User: The target is a transcriptional regulator protein from the Rhizobium/Agrobacterium group, possibly just one domain of it. What site does this 92-residue minibinder address?

Target: METHRTERGADRVKQLVESAAELFLEQGYDAVSIDMVISRSGGSRRNVYDHFGGKEGLFIEAVTRLCADISAPLELLEIPKTGEFDRALTSFACSVLGIVLQPQALALHRLMASKGHQFPRLAQAIWFGGPENATRILASWIEPKQTDGQFRADISAFDLAEQFLSMLVMAPQLRGLVGIDRKPPDKAAIERLSEAAVKTFLQGVITSEAKDRG

Starting binder: MLEEMKKMLKEIKEKRKEMEELHKKYGIDSLFAKEQIEVAKEAEEIAEELVEIAKKDPEKEDEAYRELKKYFRRASTAFYLFMVILDFRIKN

Here is the predicted structure of the unmutated complex.
């Protein structure tokens, strides 16, 4: 059972952070002022300084909250250990694309591209909470198959996973980041992108012995 | 798998303990930082249960391991996010 200061006070701070997050995603760090946040959420300049130490502290709180929200579904990802490789990997790929191409994820990416170098701890949190987790999940699925002789073993499971995710994500993510795709791809488009990446990947990793059995 | 599960649990405990020690030492007044500590504590409790399940029932070891990996990732993310807030507060 956690301790509260006041329920009303905690709700006010939460609303302030949520409004700040929306504004920072919409307009970027530099264009957002404390007064803009207060105008949207209520509260006072004193609230912002007392709880966050100013605009930078509010930004850190808002962005770390956004990172947690985007990371949560990635933490739950699995790839079935058994069954057809193409089906298992396509399902994983679709899930990854569905998460990283959400408007909120793309907006966070743009924000961090402009400000990440000033907040290296935050850049680390985003990297390890997102891309690194997805890579480790896939690598842990690959590694037993290298041990069993089904997948090539001359390239590490981690490197293979990173190559797959790079191939899968780069183009659709970049199109979303720069505004060429103004909406997320629909389900069918995500499936087509995923299937193509999976087909290419499996052709490159399944050993001759495994191919001969099928 | 059991030895890797015990290693993961140990890492979760170390992260949770470090977060609590740093929070207490520096007096961080951040609701979100406190939430990340709670996330790590919950992950630790569940990870302890999963290790016990794997010890007692080898047939459930594989499922417990897959579940533990999810909570390990959750605790690791919480730790990184807590350190973002801590690092900022120490500098300012």
């Amino acid at each position: 059972m956690e301790t509260h200061r006041t329920e009303r006070g905690a709700d006010r701070v939460k609303q302030l952070v949520e409004s700040a997050a929306e504004l920072f995603l919409e307009q970027g760090y530099d264009a957002v002022s404390i007064d803009m946040v207060i105008s949207r959420s209520g509260g006072s300049r004193r609230n912002v300084y007392d709880h966050f130490g100013g605009k930078e502290g509010l930004f850190i709180e808002a962005v770390t909250r956004l990172c947690a929200d985007i990371s949560a579904p990635l933490e739950l990802l699995e790839i079935p250990k058994t069954g057809e490789f193409d089906r298992a990997l396509t399902s994983f790929a679709c899930s990854v694309l569905g998460i990283v191409l959400q408007p909120q994820a793309l907006a966070l990416h743009r924000l961090m591209a402009s400000k990440g170098h000033q907040f290296p701890r935050l850049a680390q949190a985003i990297w390890f909470g997102g891309p690194e987790n997805a890579t480790r999940i896939l690598a842990s699925w690959i590694e037993p198959k290298q041990t069993d002789g089904q997948f090539r073993a001359d390239i590490s499971a981690f490197d293979l996973a990173e190559q797959f995710l790079s191939m899968l994500v780069m183009a659709p993510q970049l199109r979303g980041l720069v505004g060429i795709d103004r909406k997320p791809p629909d389900k069918a488009a995500i499936e087509r992108l995923s299937e193509a990446a999976v087909k290419t990947f499996l052709q490159g990793v399944i050993t001759s012995e495994a191919k001969d059995r099928g | 798998m059991l030895e890797e599960m015990k290693k993961m649990l140990k890492e979760i405990k170390e992260k949770r303990k470090e977060m609590e020690e740093l929070h207490k030492k520096y007096g961080i007044d951040s609701l979100f930082a406190k939430e990340q500590i709670e996330v790590a504590k919950e992950a630790e409790e569940i990870a302890e249960e999963l290790v016990e399940i794997a010890k007692k029932d080898p047939e459930k070891e594989d499922e417990a391991y897959r579940e533990l990996k999810k909570y390990f990732r959750r605790a690791s993310t919480a730790f990184y996010l807590f350190m973002v807030i801590l690092d900022f507060r120490i500098k300012n």

Advisor: The site is mostly helical, mixing nonpolar target residues such as V13, I60, A68 and L122 with charged ones such as E61, R65 and E75, beside a loop carrying E78. All structures and binding effects here are computed predictions, not measurements. Each variant is compared with the reference, the best design so far, initially the starting binder.

User: What does L31I do in the binder's second helix?

Advisor: Predicted binding is unchanged, so leucine stays. Both leucine and isoleucine rest against the target's A10 and V13, which suggests that this nonpolar patch accepts either branching pattern.

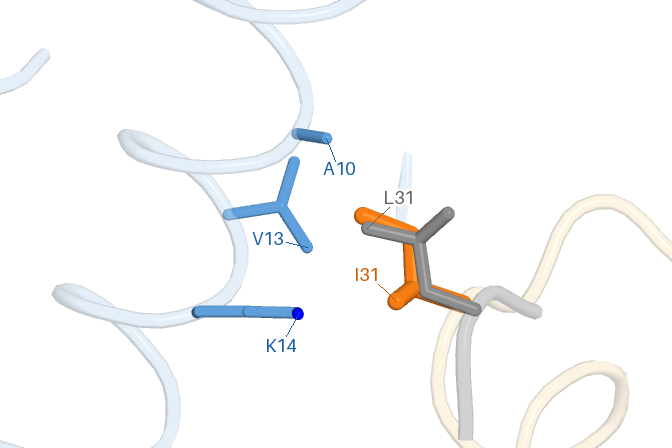
Binder substitution L31I, with the old side chain in gray, the new one in orange and target residues A10, V13 and K14 in blue. In every panel, a dashed line is a polar contact in that particular model; the text follows the consensus of the predictions, so the two can differ.

User: And L81A, in the third helix?

Advisor: This variant is a poorer predicted binder. Leucine lies against the target's T64 and A68, whereas alanine only grazes target residues T64 and A125. The binder's F32 gains contact with target E61, including a backbone hydrogen bond, but that apparently cannot make up for the missing nonpolar bulk.

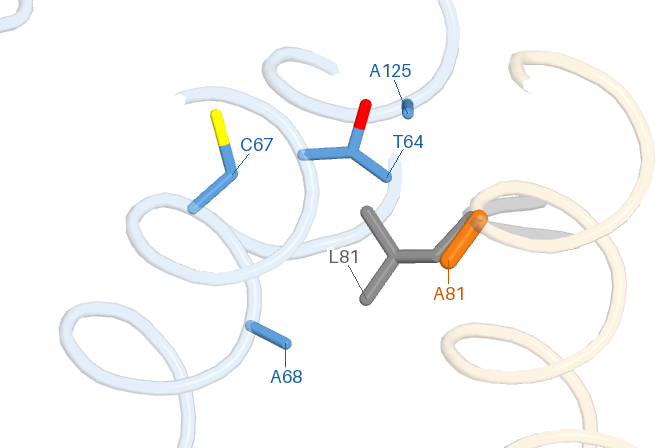
L81A beside target residues T64, C67, A68 and A125.

User: How does the neighboring substitution Y80Q fare?

Advisor: Predicted binding is improved, and Y80Q joins the reference. Glutamine sits against the target's A125 and F128 just as tyrosine does, while the binder's R73 loses its contact with target N133. A slimmer, more flexible side chain may fit this spot more easily, but the contacts alone do not explain the gain.

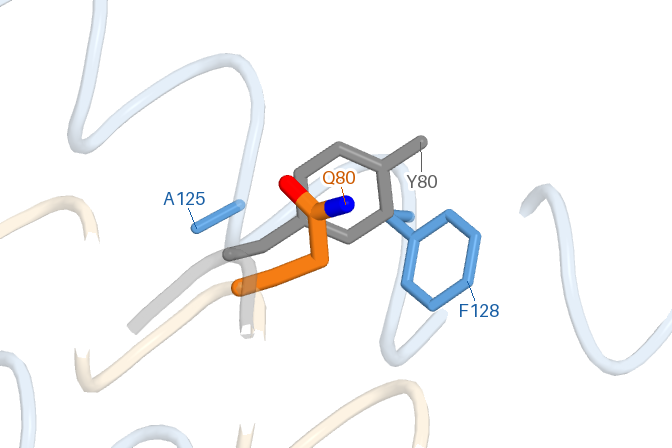
Y80Q with target residues A125 and F128.

User: What about F88Y, near the end of that helix?

Advisor: It leaves predicted binding about the same and is not kept. Tyrosine preserves phenylalanine's contacts with the target's E56, G57 and I60, and adds hydrogen bonds to E56 and the backbone of G57. Those bonds may merely repay the cost of drawing polar groups out of water.

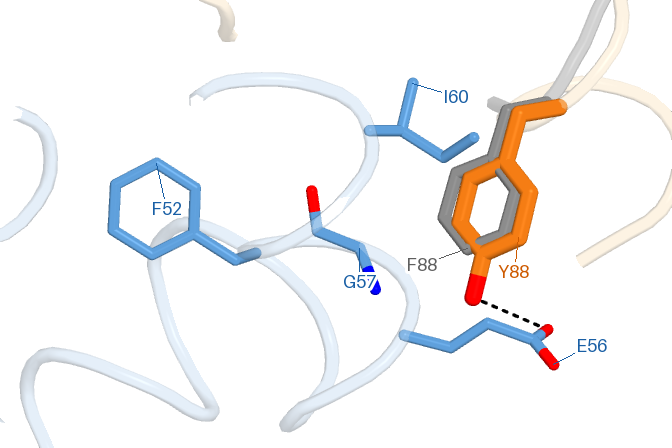
F88Y among target residues F52, E56, G57 and I60.

User: What happens with V84I, also in the third helix?

Advisor: Predicted binding is sharply reduced. Valine nestles among the target's T64, R121 and L122, and isoleucine reaches A125 as well. Farther along, the binder's R66 loses its salt bridge to target E78 and approaches the like-charged target K81, while binder R73 loses contacts with target E75 and L77. The space may be so snug that an extra methyl group shifts the helix.

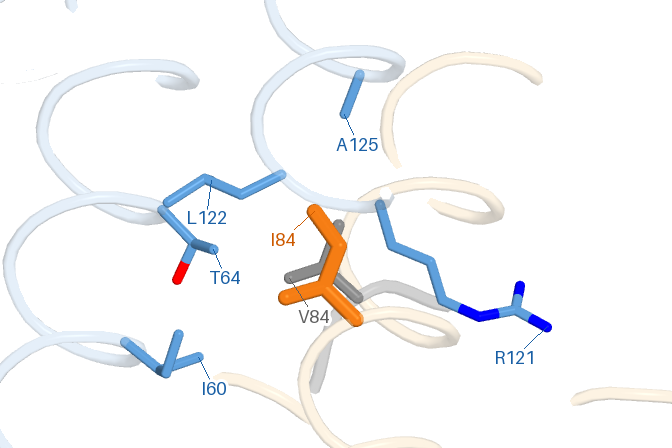
V84I with target residues I60, T64, R121, L122 and A125.

User: And the opposite exchange next door, I85V?

Advisor: There is no clear change in predicted binding, and isoleucine remains. It presses against the target's I60, E61 and T64, which the shorter valine only brushes. The binder's L31 also loses touch with target A10. Close packing at position 85 seems less important than at 81.

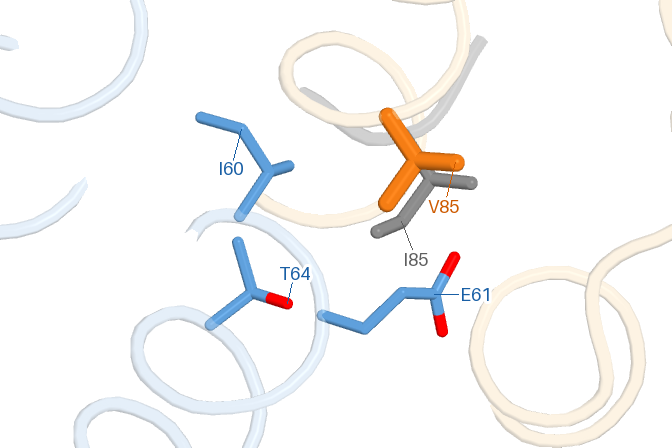
I85V facing target residues I60, E61 and T64.

User: What does Y65H do?

Advisor: Predicted binding is unchanged, as is the reference. Neither tyrosine nor histidine at this third-helix position makes a lasting contact with the target, which probably explains the indifference. The binder's I85 loses contact with target T64 at no evident cost.

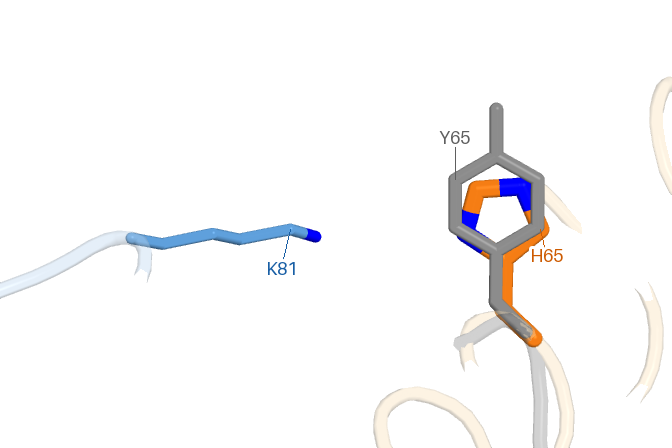
Y65H shown with target residue K81.

User: How does L31I behave with Y80Q in place?

Advisor: The variant is a comparable predicted binder and is not adopted. Leucine in this reference touches the target's A10, while isoleucine meets V13 and K14 too, and binder I85 parts from target T64. Touching more of the patch brings no net benefit.

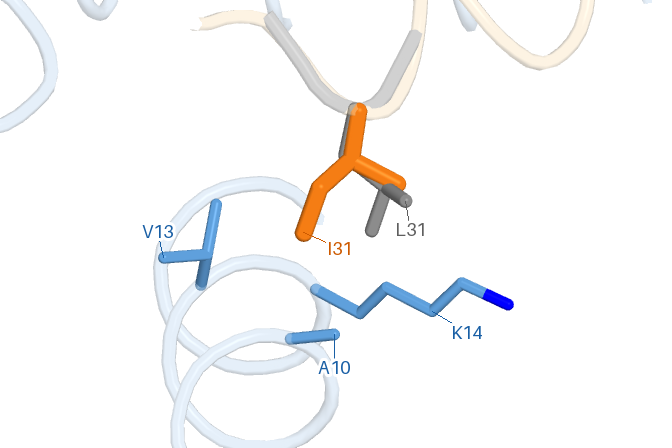
L31I in the Y80Q binder, near target residues A10, V13 and K14.

User: What about F32N, beside it in the second helix?

Advisor: Predicted binding stays level, so the reference stands. Phenylalanine lies across the target's T64, R65 and A68. Asparagine gives up A68, keeps the others and hydrogen bonds to T64. Elsewhere, binder D29 gains a hydrogen bond to target H51, binder L31 reaches target K14, and binder I85 loses target I60. The aromatic ring appears dispensable.

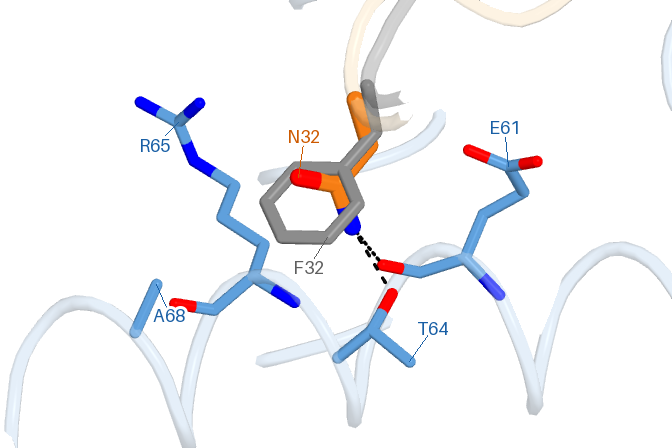
F32N alongside target residues E61, T64, R65 and A68.

User: What is the effect of R74Y in the third helix?

Advisor: It makes a much poorer predicted binder. Arginine forms a salt bridge with the target's E75, whereas tyrosine touches target E75 and L76 but offers no positive charge. The bridge between binder R66 and target E78 also goes, and the binder's K70 and R73 lose some packing. Charge pairing here plausibly holds this whole stretch in place.

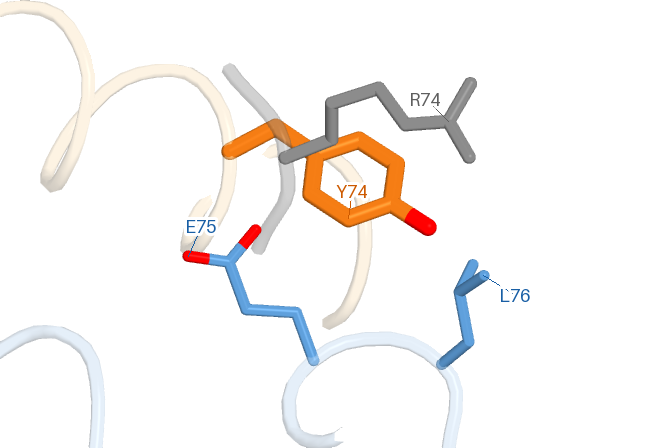
R74Y next to target residues E75 and L76.

User: And K70S, one helical turn earlier?

Advisor: Predicted binding is reduced. Lysine lays its long chain against the target's L76 and pairs its charge with target E78. Serine, short and neutral, makes only glancing contact with target E75 and L76. Both reach and charge probably count, though this substitution cannot separate them.

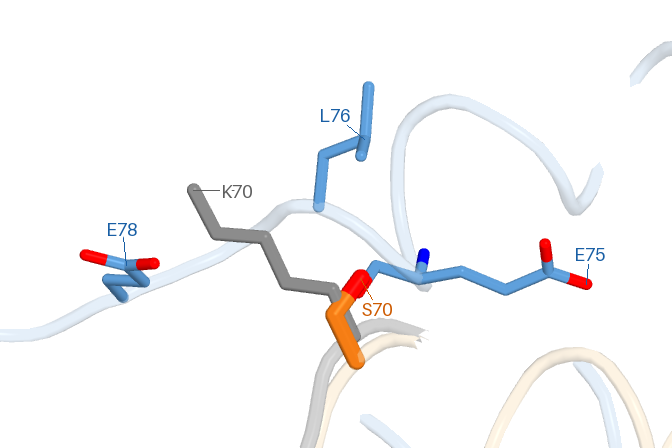
K70S with target residues E75, L76 and E78.

User: What does R73E do in the same stretch?

Advisor: The result is a poorer predicted binder. Arginine hydrogen bonds to the target backbone at E75 and L77 and leans on target E75 and I137. Glutamate trades these for a salt bridge with target R136. Binder K69 gains a hydrogen bond to target S140, but binder T77 loses its bond to target E75. Glutamate cannot donate hydrogen bonds to backbone carbonyls, and its new pairing seems an inadequate replacement.

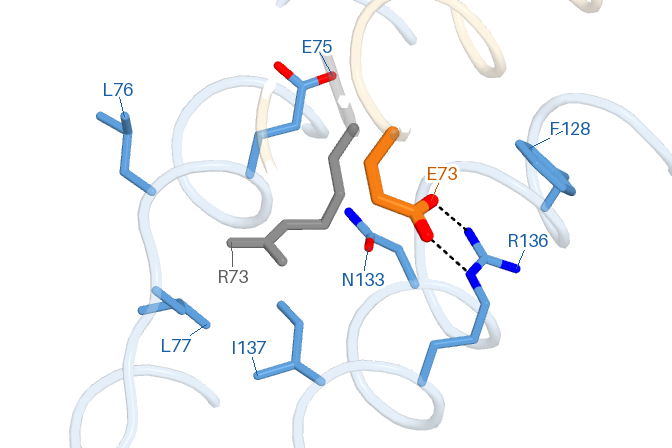
R73E amid target residues including E75, L77, N133, R136 and I137.

User: How about F88H?

Advisor: Predicted binding is essentially unchanged, and phenylalanine is retained. Histidine keeps the contacts with the target's E56 and I60, drops G57 and adds a hydrogen bond to E56. Together with F88Y, this suggests that several kinds of ring serve equally well here.

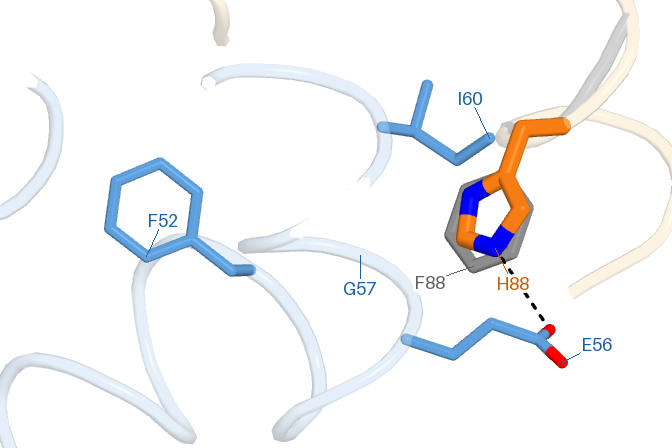
F88H beside target residues F52, E56, G57 and I60.

User: What happens with L81T?

Advisor: Predicted binding is greatly reduced. In the reference, leucine fits against the target's T64, C67 and A68. With threonine there is no reliable predicted arrangement of the complex, so its contacts cannot be described. Like alanine, it removes nonpolar bulk, and its hydroxyl group and lower helix propensity may add to the penalty.

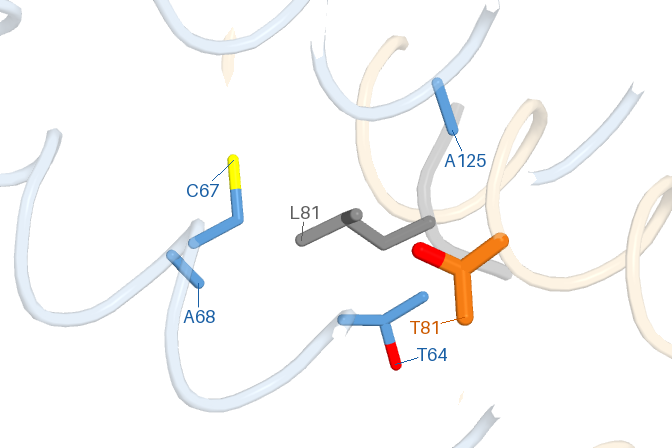
L81T with target residues T64, C67, A68 and A125.

User: And D87T, toward the end of the third helix?

Advisor: This is an equivalent predicted binder, so aspartate stays. Aspartate lies against the target's R121 and forms a salt bridge with it, while threonine hardly reaches it. That bridge seems to contribute little, perhaps because water competes for both charges.

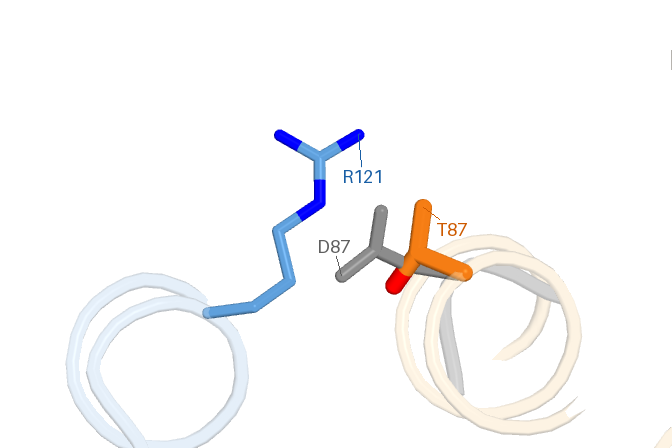
D87T near target residue R121.

User: What does F32V do?

Advisor: Predicted binding is greatly improved, and the reference becomes Y80Q+F32V. Valine keeps phenylalanine's contacts with the target's T64 and R65, leaves A68 and settles against E61, to which its backbone also hydrogen bonds. Binder E35 now meets target R65, binder L31 exchanges target A10 for K14, and binder V84 loses target T64.

A compact nonpolar side chain may let the second helix seat more closely. Smaller size alone seems insufficient, since the polar asparagine brings no gain at this position.

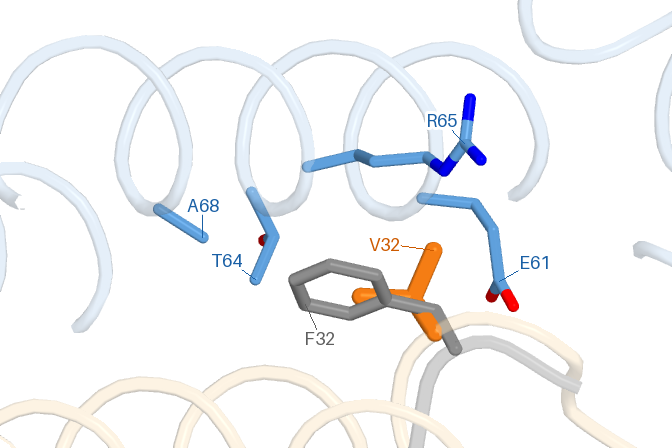
F32V facing target residues E61, T64, R65 and A68.

User: How does L31I fare beside V32?

Advisor: Once more predicted binding is unchanged, and leucine is kept. Here leucine contacts the target's V13 and K14, and isoleucine contacts A10 and V13. The two appear interchangeable in every background examined, even though their exact partners vary.

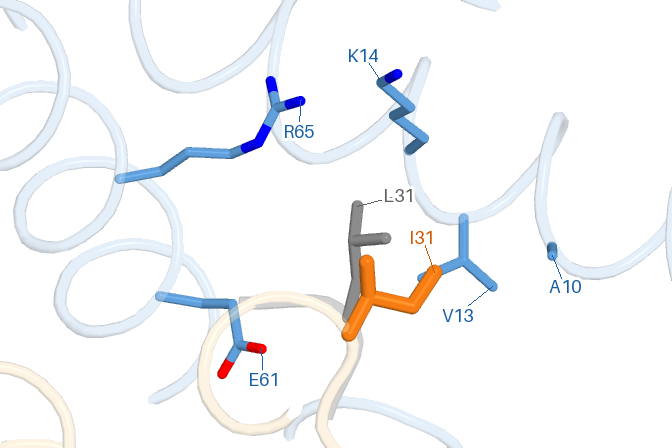
L31I in the Y80Q+F32V binder, with target residues A10, V13, K14, E61 and R65.

User: What about V84Y?

Advisor: It is a far poorer predicted binder. Tyrosine retains valine's contacts with the target's R121 and L122 and extends to I60. Its neighbors lose ground: binder Q80 parts from target A125, binder L81 from target C67, and binder I85 from target I60. New contacts from the binder's D29 and L31 do not compensate. As with isoleucine, extra bulk here probably pushes the third helix out of position.

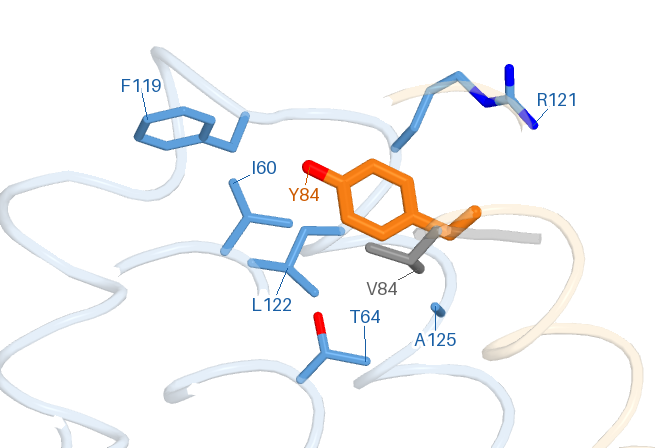
V84Y among target residues I60, T64, F119, R121, L122 and A125.

User: Which design is best overall?

Advisor: It is Y80Q+F32V, a far better predicted binder than the starting design, with a confidently modelled interface.

Final binder: MLEEMKKMLKEIKEKRKEMEELHKKYGIDSLVAKEQIEVAKEAEEIAEELVEIAKKDPEKEDEAYRELKKYFRRASTAFQLFMVILDFRIKN

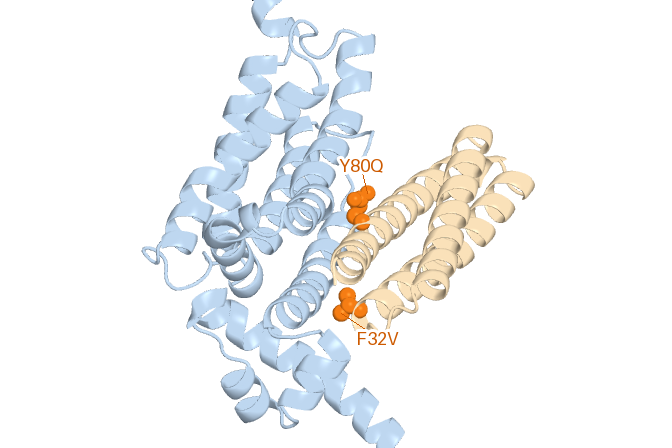
The whole final complex, with the target in pale blue, the binder in pale orange and the Y80Q and F32V side chains as orange spheres.

User: What does this target want from a binder?

Advisor: The predictions favor a long helix that combines closely fitted nonpolar side chains with a positively charged stretch. Binder position 81 does best with leucine against the target's T64, C67 and A68, and position 84 with valine against the target's R121 and L122. The binder's K70 and R74 supply long, basic side chains for target E78 and E75, while binder R73 bonds to the nearby target backbone.

They also favor valine at binder position 32, against the target's E61, T64 and R65, and glutamine over tyrosine at 80, against the target's A125 and F128. Binder positions 31, 65, 85, 87 and 88 tolerate the substitutions examined, and added hydrogen bonds at 88 earn nothing evident. The changes to avoid, by these predictions, are enlarging 84, making 81 small or polar, and replacing the basic residues at 70, 73 or 74 with neutral or acidic ones.